Client: The target is a helix-turn-helix domain-containing protein from Enterobacterales.

Target sequence: MEELRIFLNSLSSDEQRMFACECGTSIGYLRKALSKGQVLGASLCVLIERASNGEVTRQQLRPFDWMNIWPELEDTKTLTQPLSGSLIHENQA

Starting nanobody, numbered sequentially: QVQLQESGGGLVQAGGSLRLSCAVSGSLFKFLNMDWYRQAPGKQRELVASLTRFGKTDYADSVKGRFTITRDNAKNTVYLQMNSLKPEDTAVYYCHASRYVNLRLGRREDYWGQGTQVTVSS

Folding the sequences together gives this model.
Amino acid sequence: MEELRIFLNSLSSDEQRMFACECGTSIGYLRKALSKGQVLGASLCVLIERASNGEVTRQQLRPFDWMNIWPELEDTKTLTQPLSGSLIHENQA
Amino acid sequence: QVQLQESGGGLVQAGGSLRLSCAVSGSLFKFLNMDWYRQAPGKQRELVASLTRFGKTDYADSVKGRFTITRDNAKNTVYLQMNSLKPEDTAVYYCHASRYVNLRLGRREDYWGQGTQVTVSS
């Protein structure tokens, strides 16, 4: 969760709002979750990873239980998926 | 509307250099992930270089160390500097832009330029 706070704080206000919209949420929701230490839902964690082009990972967002949700990420060959602009499929939605 | 226009292609001797430019219209430039693709005759279009809107770059193995992608937000332009060109780099080069509109709803936008020919003679 701290990685998400640092990432958002690196963006301008317009960029923060656009990022939240790309994730299908609001900047207000994300800031409230950060303030309360709220665990984000698994789906939103994936969307944040994708929208940030991997700058914030789902393992960083759910450090205590990501293996129970995404056990396939334990394999070092598949640890992260490249995002938009990569040589694999993530540049198309 | 976002529109992409490539320029800077041409004929060059092997070992030479070219710089491609991709001019991007509209106000969304700072929110776009930018890529260069190429397509040689009879081959599939392949990703050459990518630059995320957050500044992260990635390159195809065949061009690493020779090609550099950059962006100039003041000019709304993306560049591909191509050094040490080889005949196998001969292709039509396409500028590509993308953004997520709403990932929860599966909405994204993709934009393509018309392409610019690069021909590298031996």
């Amino acid at each position: 969760m701290e990685e998400l706070r640092i990432f958002l704080n690196s963006l301008s206000s317009d960029e923060q709002r656009m990022f939240a919209c790309e994730c299908g949420t609001s900047i207000g929701y994300l800031r409230k979750a950060l303030s309360k230490g709220q665990v984000l839902g698994a789906s939103l964690c994936v969307l944040i990873e994708r929208a940030s082009n991997g700058e914030v990972t789902r393992q960083q967002l759910r450090p205590f239980d990501w293996m129970n949700i995404w056990p396939e990420l334990e394999d070092t060959k598949t640890l992260t998926q490249p995002l938009s602009g990569s040589l694999i499929h993530e540049n198309q939605a | 509307q976002v529109q992409l226009q490539e320029s800077g292609g041409g004929l060059v001797q092997a070992g030479g250099s070219l710089r491609l430019s991709c001019a991007v219209s509209g106000s969304l430039f700072k929110f776009l992930n930018m890529d260069w693709y190429r397509q040689a005759p009879g081959k599939q279009r392949e990703l050459v270089a990518s630059l995320t809107r957050f500044g992260k770059t990635d390159y195809a193995d065949s061009v690493k160390g020779r090609f550099t992608i950059t962006r100039d937000n003041a000019k709304n332009t993306v560049y591909l500097q191509m050094n040490s060109l080889k005949p196998e780099d001969t292709a039509v080069y396409y500028c590509h832009a993308s953004r997520y509109v709403n990932l929860r709803l599966g909405r994204r936008e993709d934009y393509w330029g018309q392409g610019t020919q690069v021909t590298v003679s031996s």

Consultant: Every structure and binding outcome here is a computed prediction, with no measurement behind it.

Client: What does N33Q do to the nanobody?

Consultant: N33, in CDR1, only grazes target N53. The substitution brings a large predicted loss. Q33 still grazes that residue, but the pose shifts and the binder's L103 loses its backbone hydrogen bond to target E22, forming one to R50 instead. The longer side chain may disturb how the loops sit.

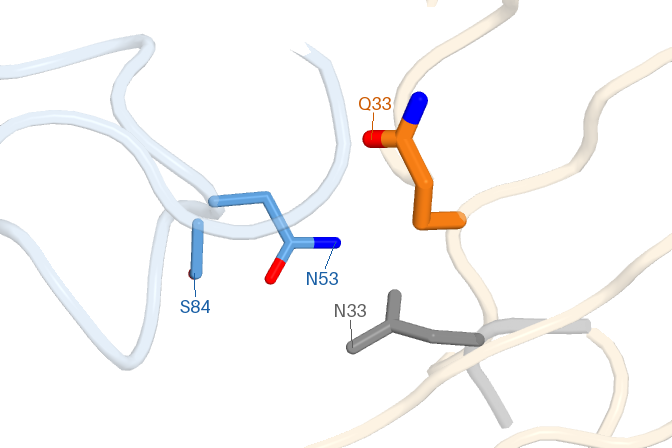
N33Q near target N53 and S84, with the old side chain gray, the new orange and target residues blue. Only one of the repeated predictions is pictured each time, with dashes for its possible hydrogen bonds; the description keeps to bonds found in a majority of the models.

Client: What about R108S?

Consultant: R108, in CDR3, rests against target N91. The modelled interaction gets stronger, making this the running best. S108 has no steady contact, but the pose adjusts and binder F31 reaches target D14. Removing the long arginine may let the other loops settle.

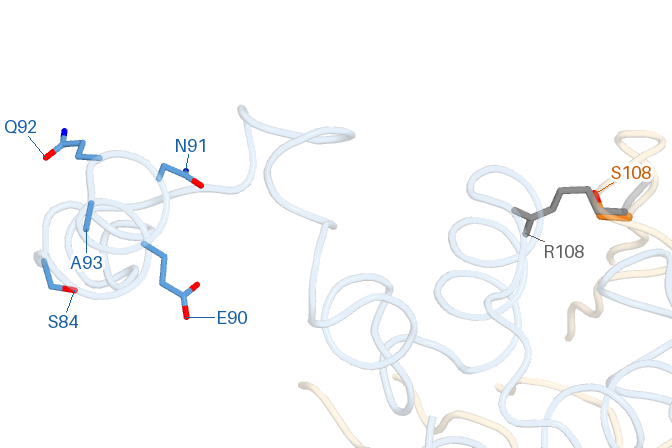
R108S with target S84 and E90 through A93.

Client: And V101H/L103T on that background?

Consultant: Both are in CDR3. V101 brushes target C21 and E22, while L103 lies against R50 and A51 and bonds backbone to backbone with E22. The predicted loss is large, and no reliable pose emerges. Short, polar threonine may replace leucine's packing poorly, though the histidine could also be responsible.

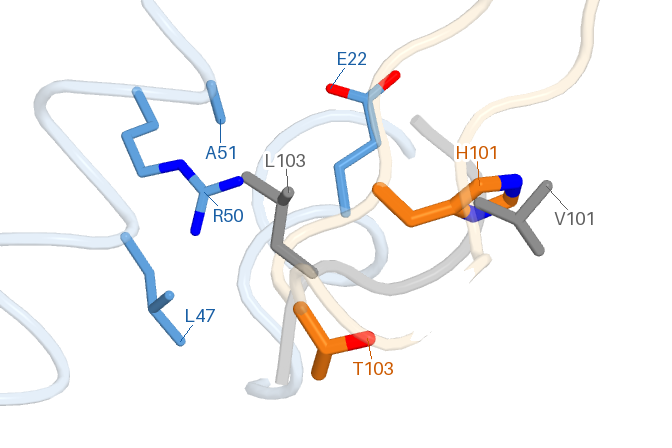
V101H/L103T on the earlier pose, with target E22, L47, R50 and A51.

Client: How does K30R/R104W fare?

Consultant: K30, in CDR1, forms a salt bridge with target D14. R104, in CDR3, hydrogen-bonds to the target's G24 backbone and touches L47. This variant is predicted to bind much worse. In a shifted pose, R30 loses the bridge, while W104 bonds to the C23 backbone and contacts S43 and L47. Either the lost charge pair or the bulky ring could be costly.

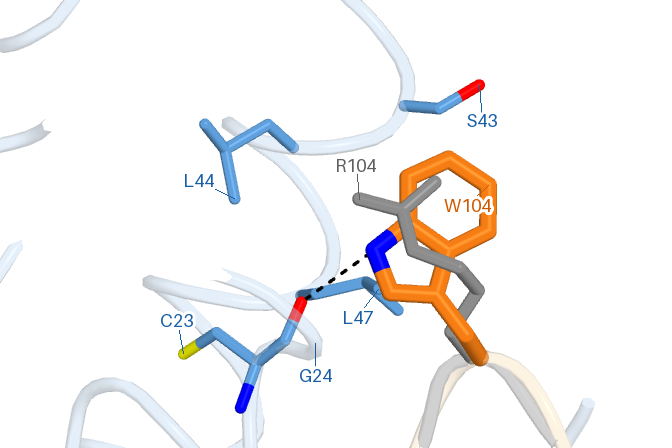
R104W with target C23, G24, S43, L44 and L47.

Client: What happens with N33R/R53K?

Consultant: N33 has its faint contact with target N53, and the binder's R53, in CDR2, forms a salt bridge with target E22. The modelled interaction gets far weaker. The nanobody docks differently, with R33 reaching target T80, Q81 and P82, and K53 meeting N53 instead of E22. Keeping a positive charge does not preserve the bridge here, though R33 may be what moves the binder.

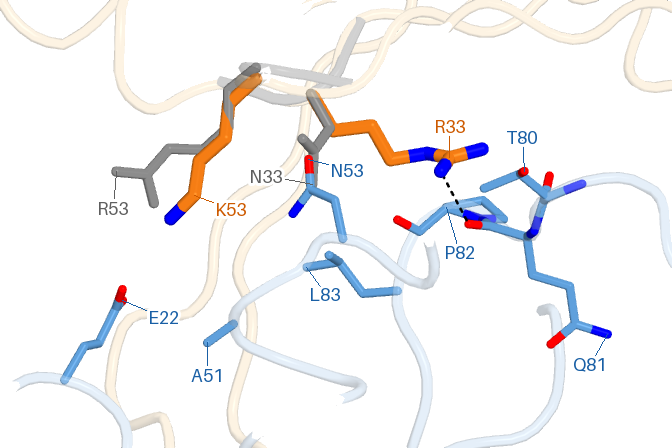
N33R/R53K with target E22, A51, N53 and T80 through L83.

Client: What does Y100W do?

Consultant: Y100, in CDR3, sits against target E22 and A51. The result is a predicted loss. W100 keeps E22 but trades A51 for R50 as the pose shifts, suggesting that the larger ring fits less well.

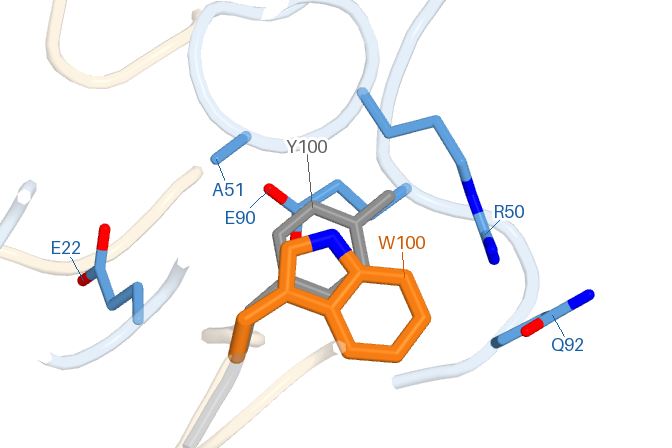
Y100W with target E22, R50, A51, E90 and Q92.

Client: And F54W/Y100L?

Consultant: F54, in CDR2, nestles against target F7, L11, S52 and N53, and Y100 against E22 and A51. Predicted binding falls sharply. Yet W54 adds contact with F19 and hydrogen bonds to N53 and the A51 backbone, and L100 keeps both of tyrosine's partners. The contacts do not explain the loss.

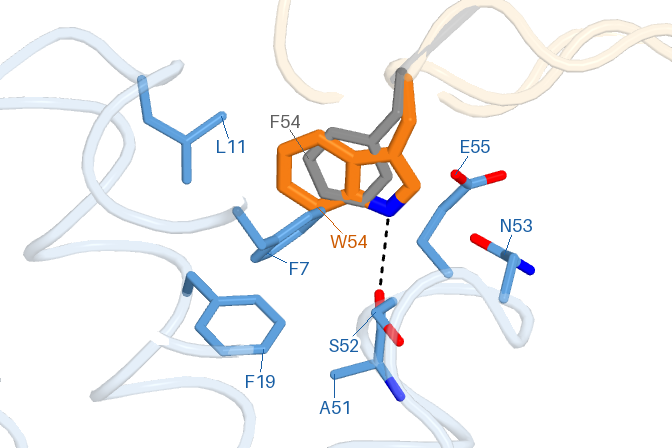
F54W with target F7, L11, F19, A51, S52, N53 and E55.

Client: What about R99S/Y100I?

Consultant: R99, in CDR3, skims target M18, and Y100 lies on E22 and A51. This pair gives a large predicted loss. S99 makes no steady contact, I100 keeps tyrosine's partners, and binder K30 and F31 both let go of target D14. Losing the aromatic ring may matter, but so may removing the arginine.

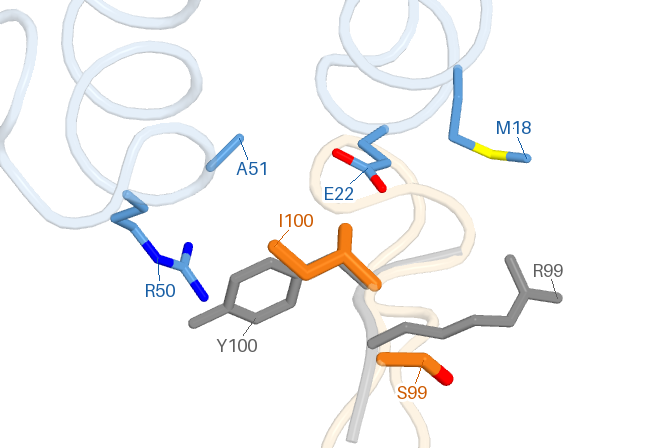
R99S/Y100I with target M18, E22, R50 and A51.

Client: How does F31Y/S98V compare?

Consultant: F31, in CDR1, contacts target D14, E15 and M18, while S98, in CDR3, has no steady partner. The variant is predicted to bind better and becomes the running best, retaining R108S. Y31 keeps E15 and M18, and V98 stays off the target. The pose shifts, breaking K30's salt bridge but bringing binder L47 onto target L87 and F54 onto E55. Tyrosine's hydroxyl may suit this acidic surface, or valine may steady the loop's base.

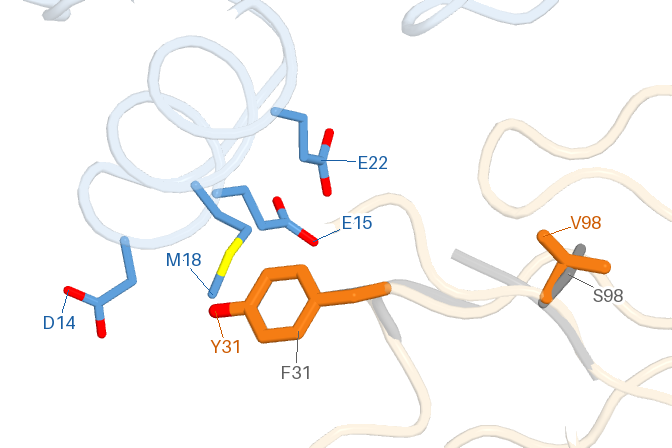
F31Y/S98V with target D14, E15, M18 and E22.

Client: From there, what does F54D/N102T do?

Consultant: F54 now touches target F7, L11, S52, N53 and E55, and N102, in CDR3, brushes C21 through G24. The modelled interaction weakens greatly, leaving no dependable pose. Aspartate would put a negative charge beside hydrophobic F7 and L11 and acidic E55, a plausible cause, although N102T may contribute.

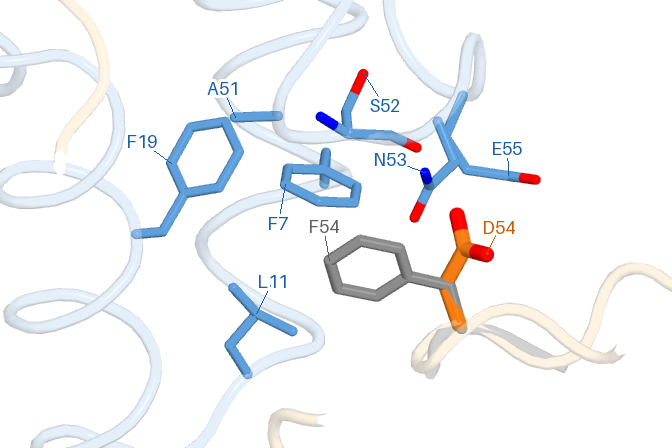
F54D on the earlier pose, with target F7, L11, F19, A51, S52, N53 and E55.

Client: And R104N?

Consultant: R104 bonds to the target's G24 backbone and leans on G24 and L47. Predicted binding is essentially unchanged, so the running best stands. N104 keeps only target L47, and the binder's own L47 leaves target L87 as the pose shifts. The arginine's charge and hydrogen bond appear dispensable.

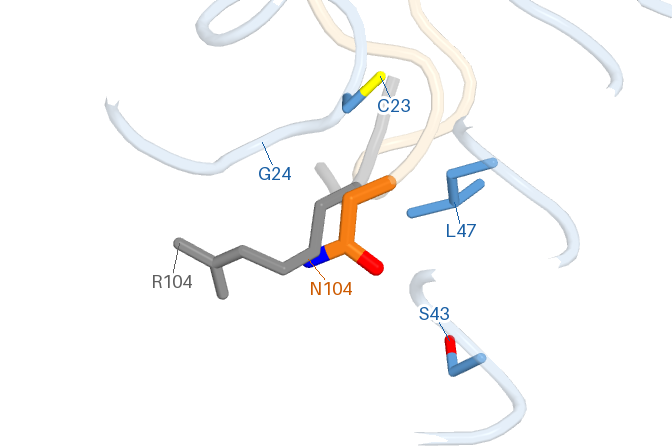
R104N with target C23, G24, S43 and L47.

Client: What about S50H/L103Y?

Consultant: S50, in CDR2, lightly touches target S86 and L87. L103 has its backbone bond to E22 and packs against R50 and A51. There is a large predicted loss, with no trustworthy pose. Both substitutions add bulk, and either could crowd the interface.

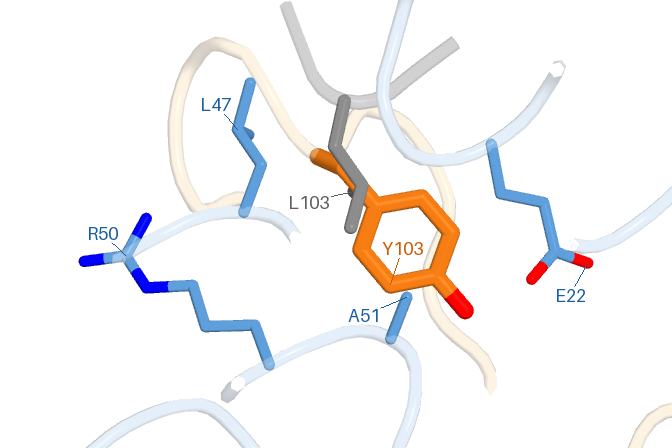
L103Y with target E22, L47, R50 and A51.

Client: What comes of Y31F/N33F?

Consultant: Y31 rests on target E15 and M18, and N33 grazes N53. The modelled interaction gets much weaker. F31 keeps both partners, F33 only skims A51 and N53, and K30 regains its salt bridge. However, binder L47 loses target L87, and F54 loses N53. Since F31 served in earlier designs, bulk at position 33 seems the likelier cause.

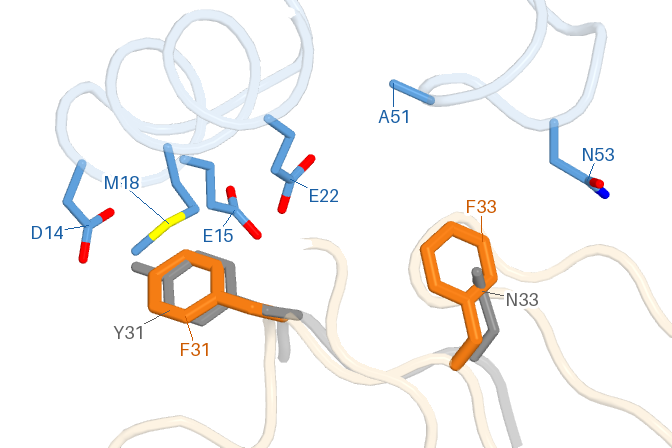
Y31F/N33F with target D14, E15, M18, E22, A51 and N53.

Client: And F54R alone?

Consultant: F54 covers target F7 and L11, along with S52, N53 and E55. The variant is predicted to bind far worse and has no convincing pose. Even with E55 available for a charge pair, arginine probably cannot replace a phenyl ring on this hydrophobic patch.

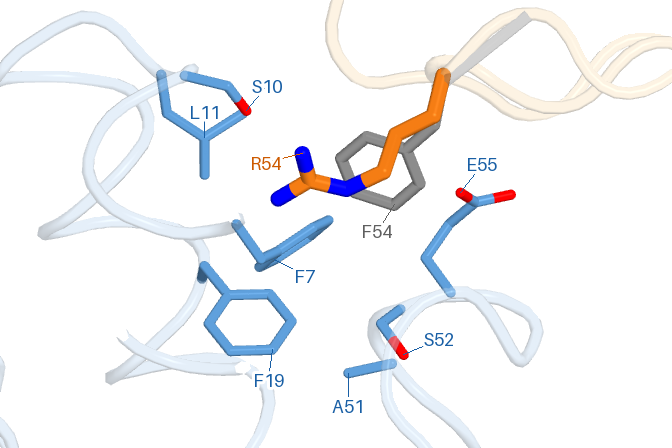
F54R on the earlier pose, with target F7, S10, L11, F19, A51, S52 and E55.

Client: How does R53N/R104Y do?

Consultant: Binder R53 pairs with target E22, and R104 contacts G24 and L47. The predicted loss is large, and the binder cannot be placed reliably. Neutral asparagine cannot form the salt bridge. Position 104 tolerated asparagine, which points toward R53N, but a bulky tyrosine there may hurt too.

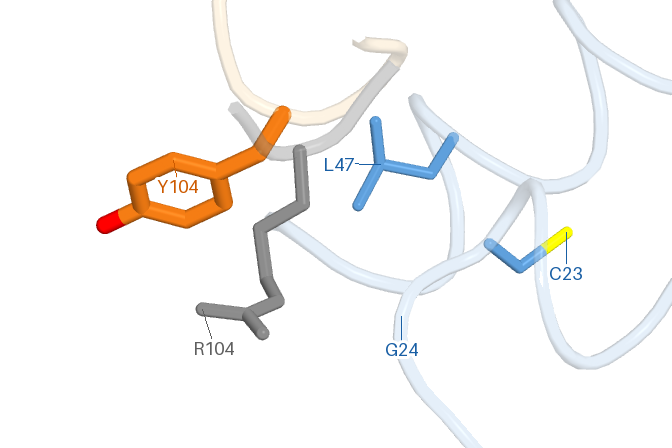
R104Y with target C23, G24 and L47.

Client: What about N33R/Y100F?

Consultant: N33 brushes target N53, while Y100 packs against E22 and A51 and, in the running best, hydrogen-bonds to N53. Modelled binding drops steeply. R33 finds no steady partner, and F100 keeps the packing but lacks the hydrogen bond. The missing hydroxyl, the longer side chain at 33, or both could account for it.

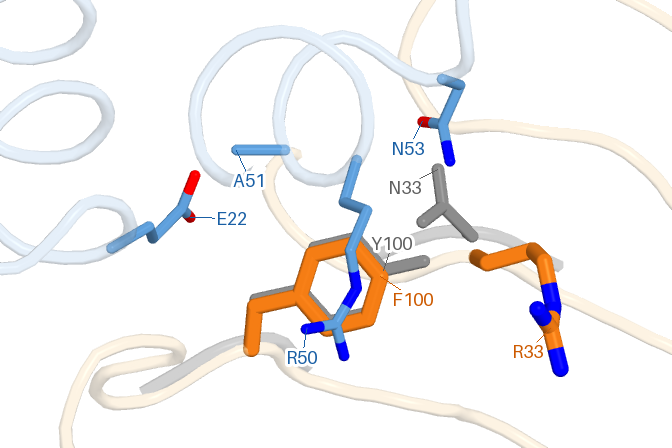
N33R/Y100F with target E22, R50, A51 and N53.

Client: And K30R by itself?

Consultant: K30 now only skims target D14 and E15. The modelled interaction stays about level, so the substitution is not kept. R30 settles against E15, while binder L47 leaves target L87 in a shifted pose. Either positive side chain seems acceptable here, which hints that R104W drove the earlier loss, although the background differed.

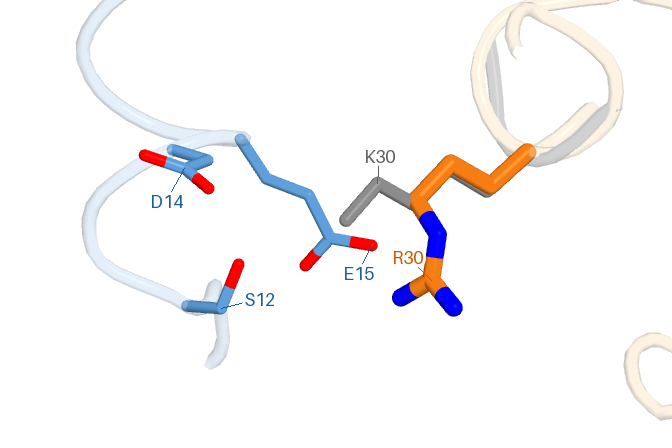
K30R with target S12, D14 and E15.

Client: What does F54I/K56H do?

Consultant: F54 occupies the patch around target F7 and L11, and K56, also in CDR2, grazes E55. This variant is predicted to bind much worse, with no credible pose. Isoleucine is hydrophobic but may lack the ring's reach and flat shape. Losing lysine's charge near E55 could also count.

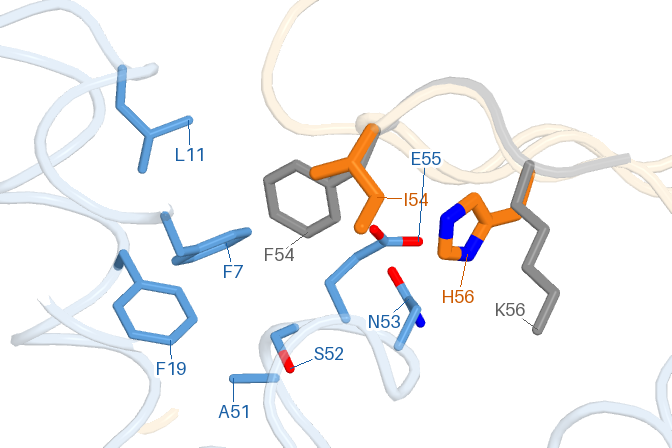
F54I/K56H on the earlier pose, with target F7, L11, F19, A51, S52, N53 and E55.

Client: Which design is best overall?

Consultant: The one carrying F31Y/S98V/R108S, which shows a large predicted gain over the start and a confidently modelled interface.

Its sequence: QVQLQESGGGLVQAGGSLRLSCAVSGSLFKYLNMDWYRQAPGKQRELVASLTRFGKTDYADSVKGRFTITRDNAKNTVYLQMNSLKPEDTAVYYCHAVRYVNLRLGRSEDYWGQGTQVTVSS

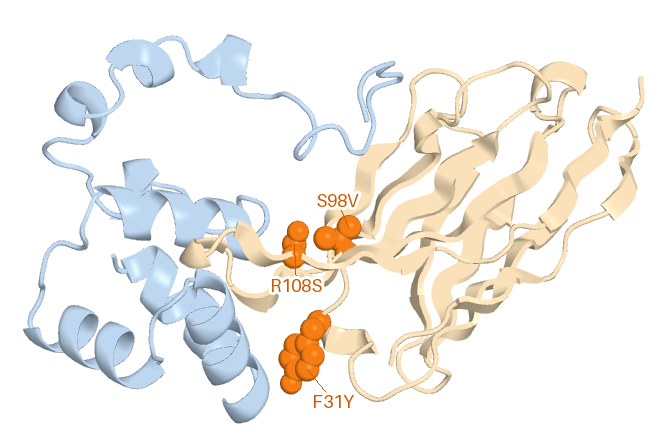
The final complex, with the target pale blue, the binder pale orange and side chains that differ from the start as orange spheres.

Client: What does this target want from a binder?

Consultant: The predictions favor phenylalanine at 54 against target F7 and L11, and tyrosine at 100, packing on E22 and A51 and hydrogen-bonding to N53. They also favor arginine at 53 for the salt bridge to target E22, and leucine at 103 against R50 and A51, its backbone bonded to E22. The case for those two rests on paired substitutions.

Around this core, the models prefer tyrosine at 31, over target E15 and M18, together with valine at 98, and serine over arginine at 108. Position 30 accepts lysine or arginine, and 104 arginine or asparagine.

The predictions argue against charge at 54 and tryptophan at 100. Variants with anything larger than asparagine at 33, or an aromatic ring at 104, also fare poorly, though mostly alongside a second substitution. Extra contacts alone are no guarantee of a predicted gain.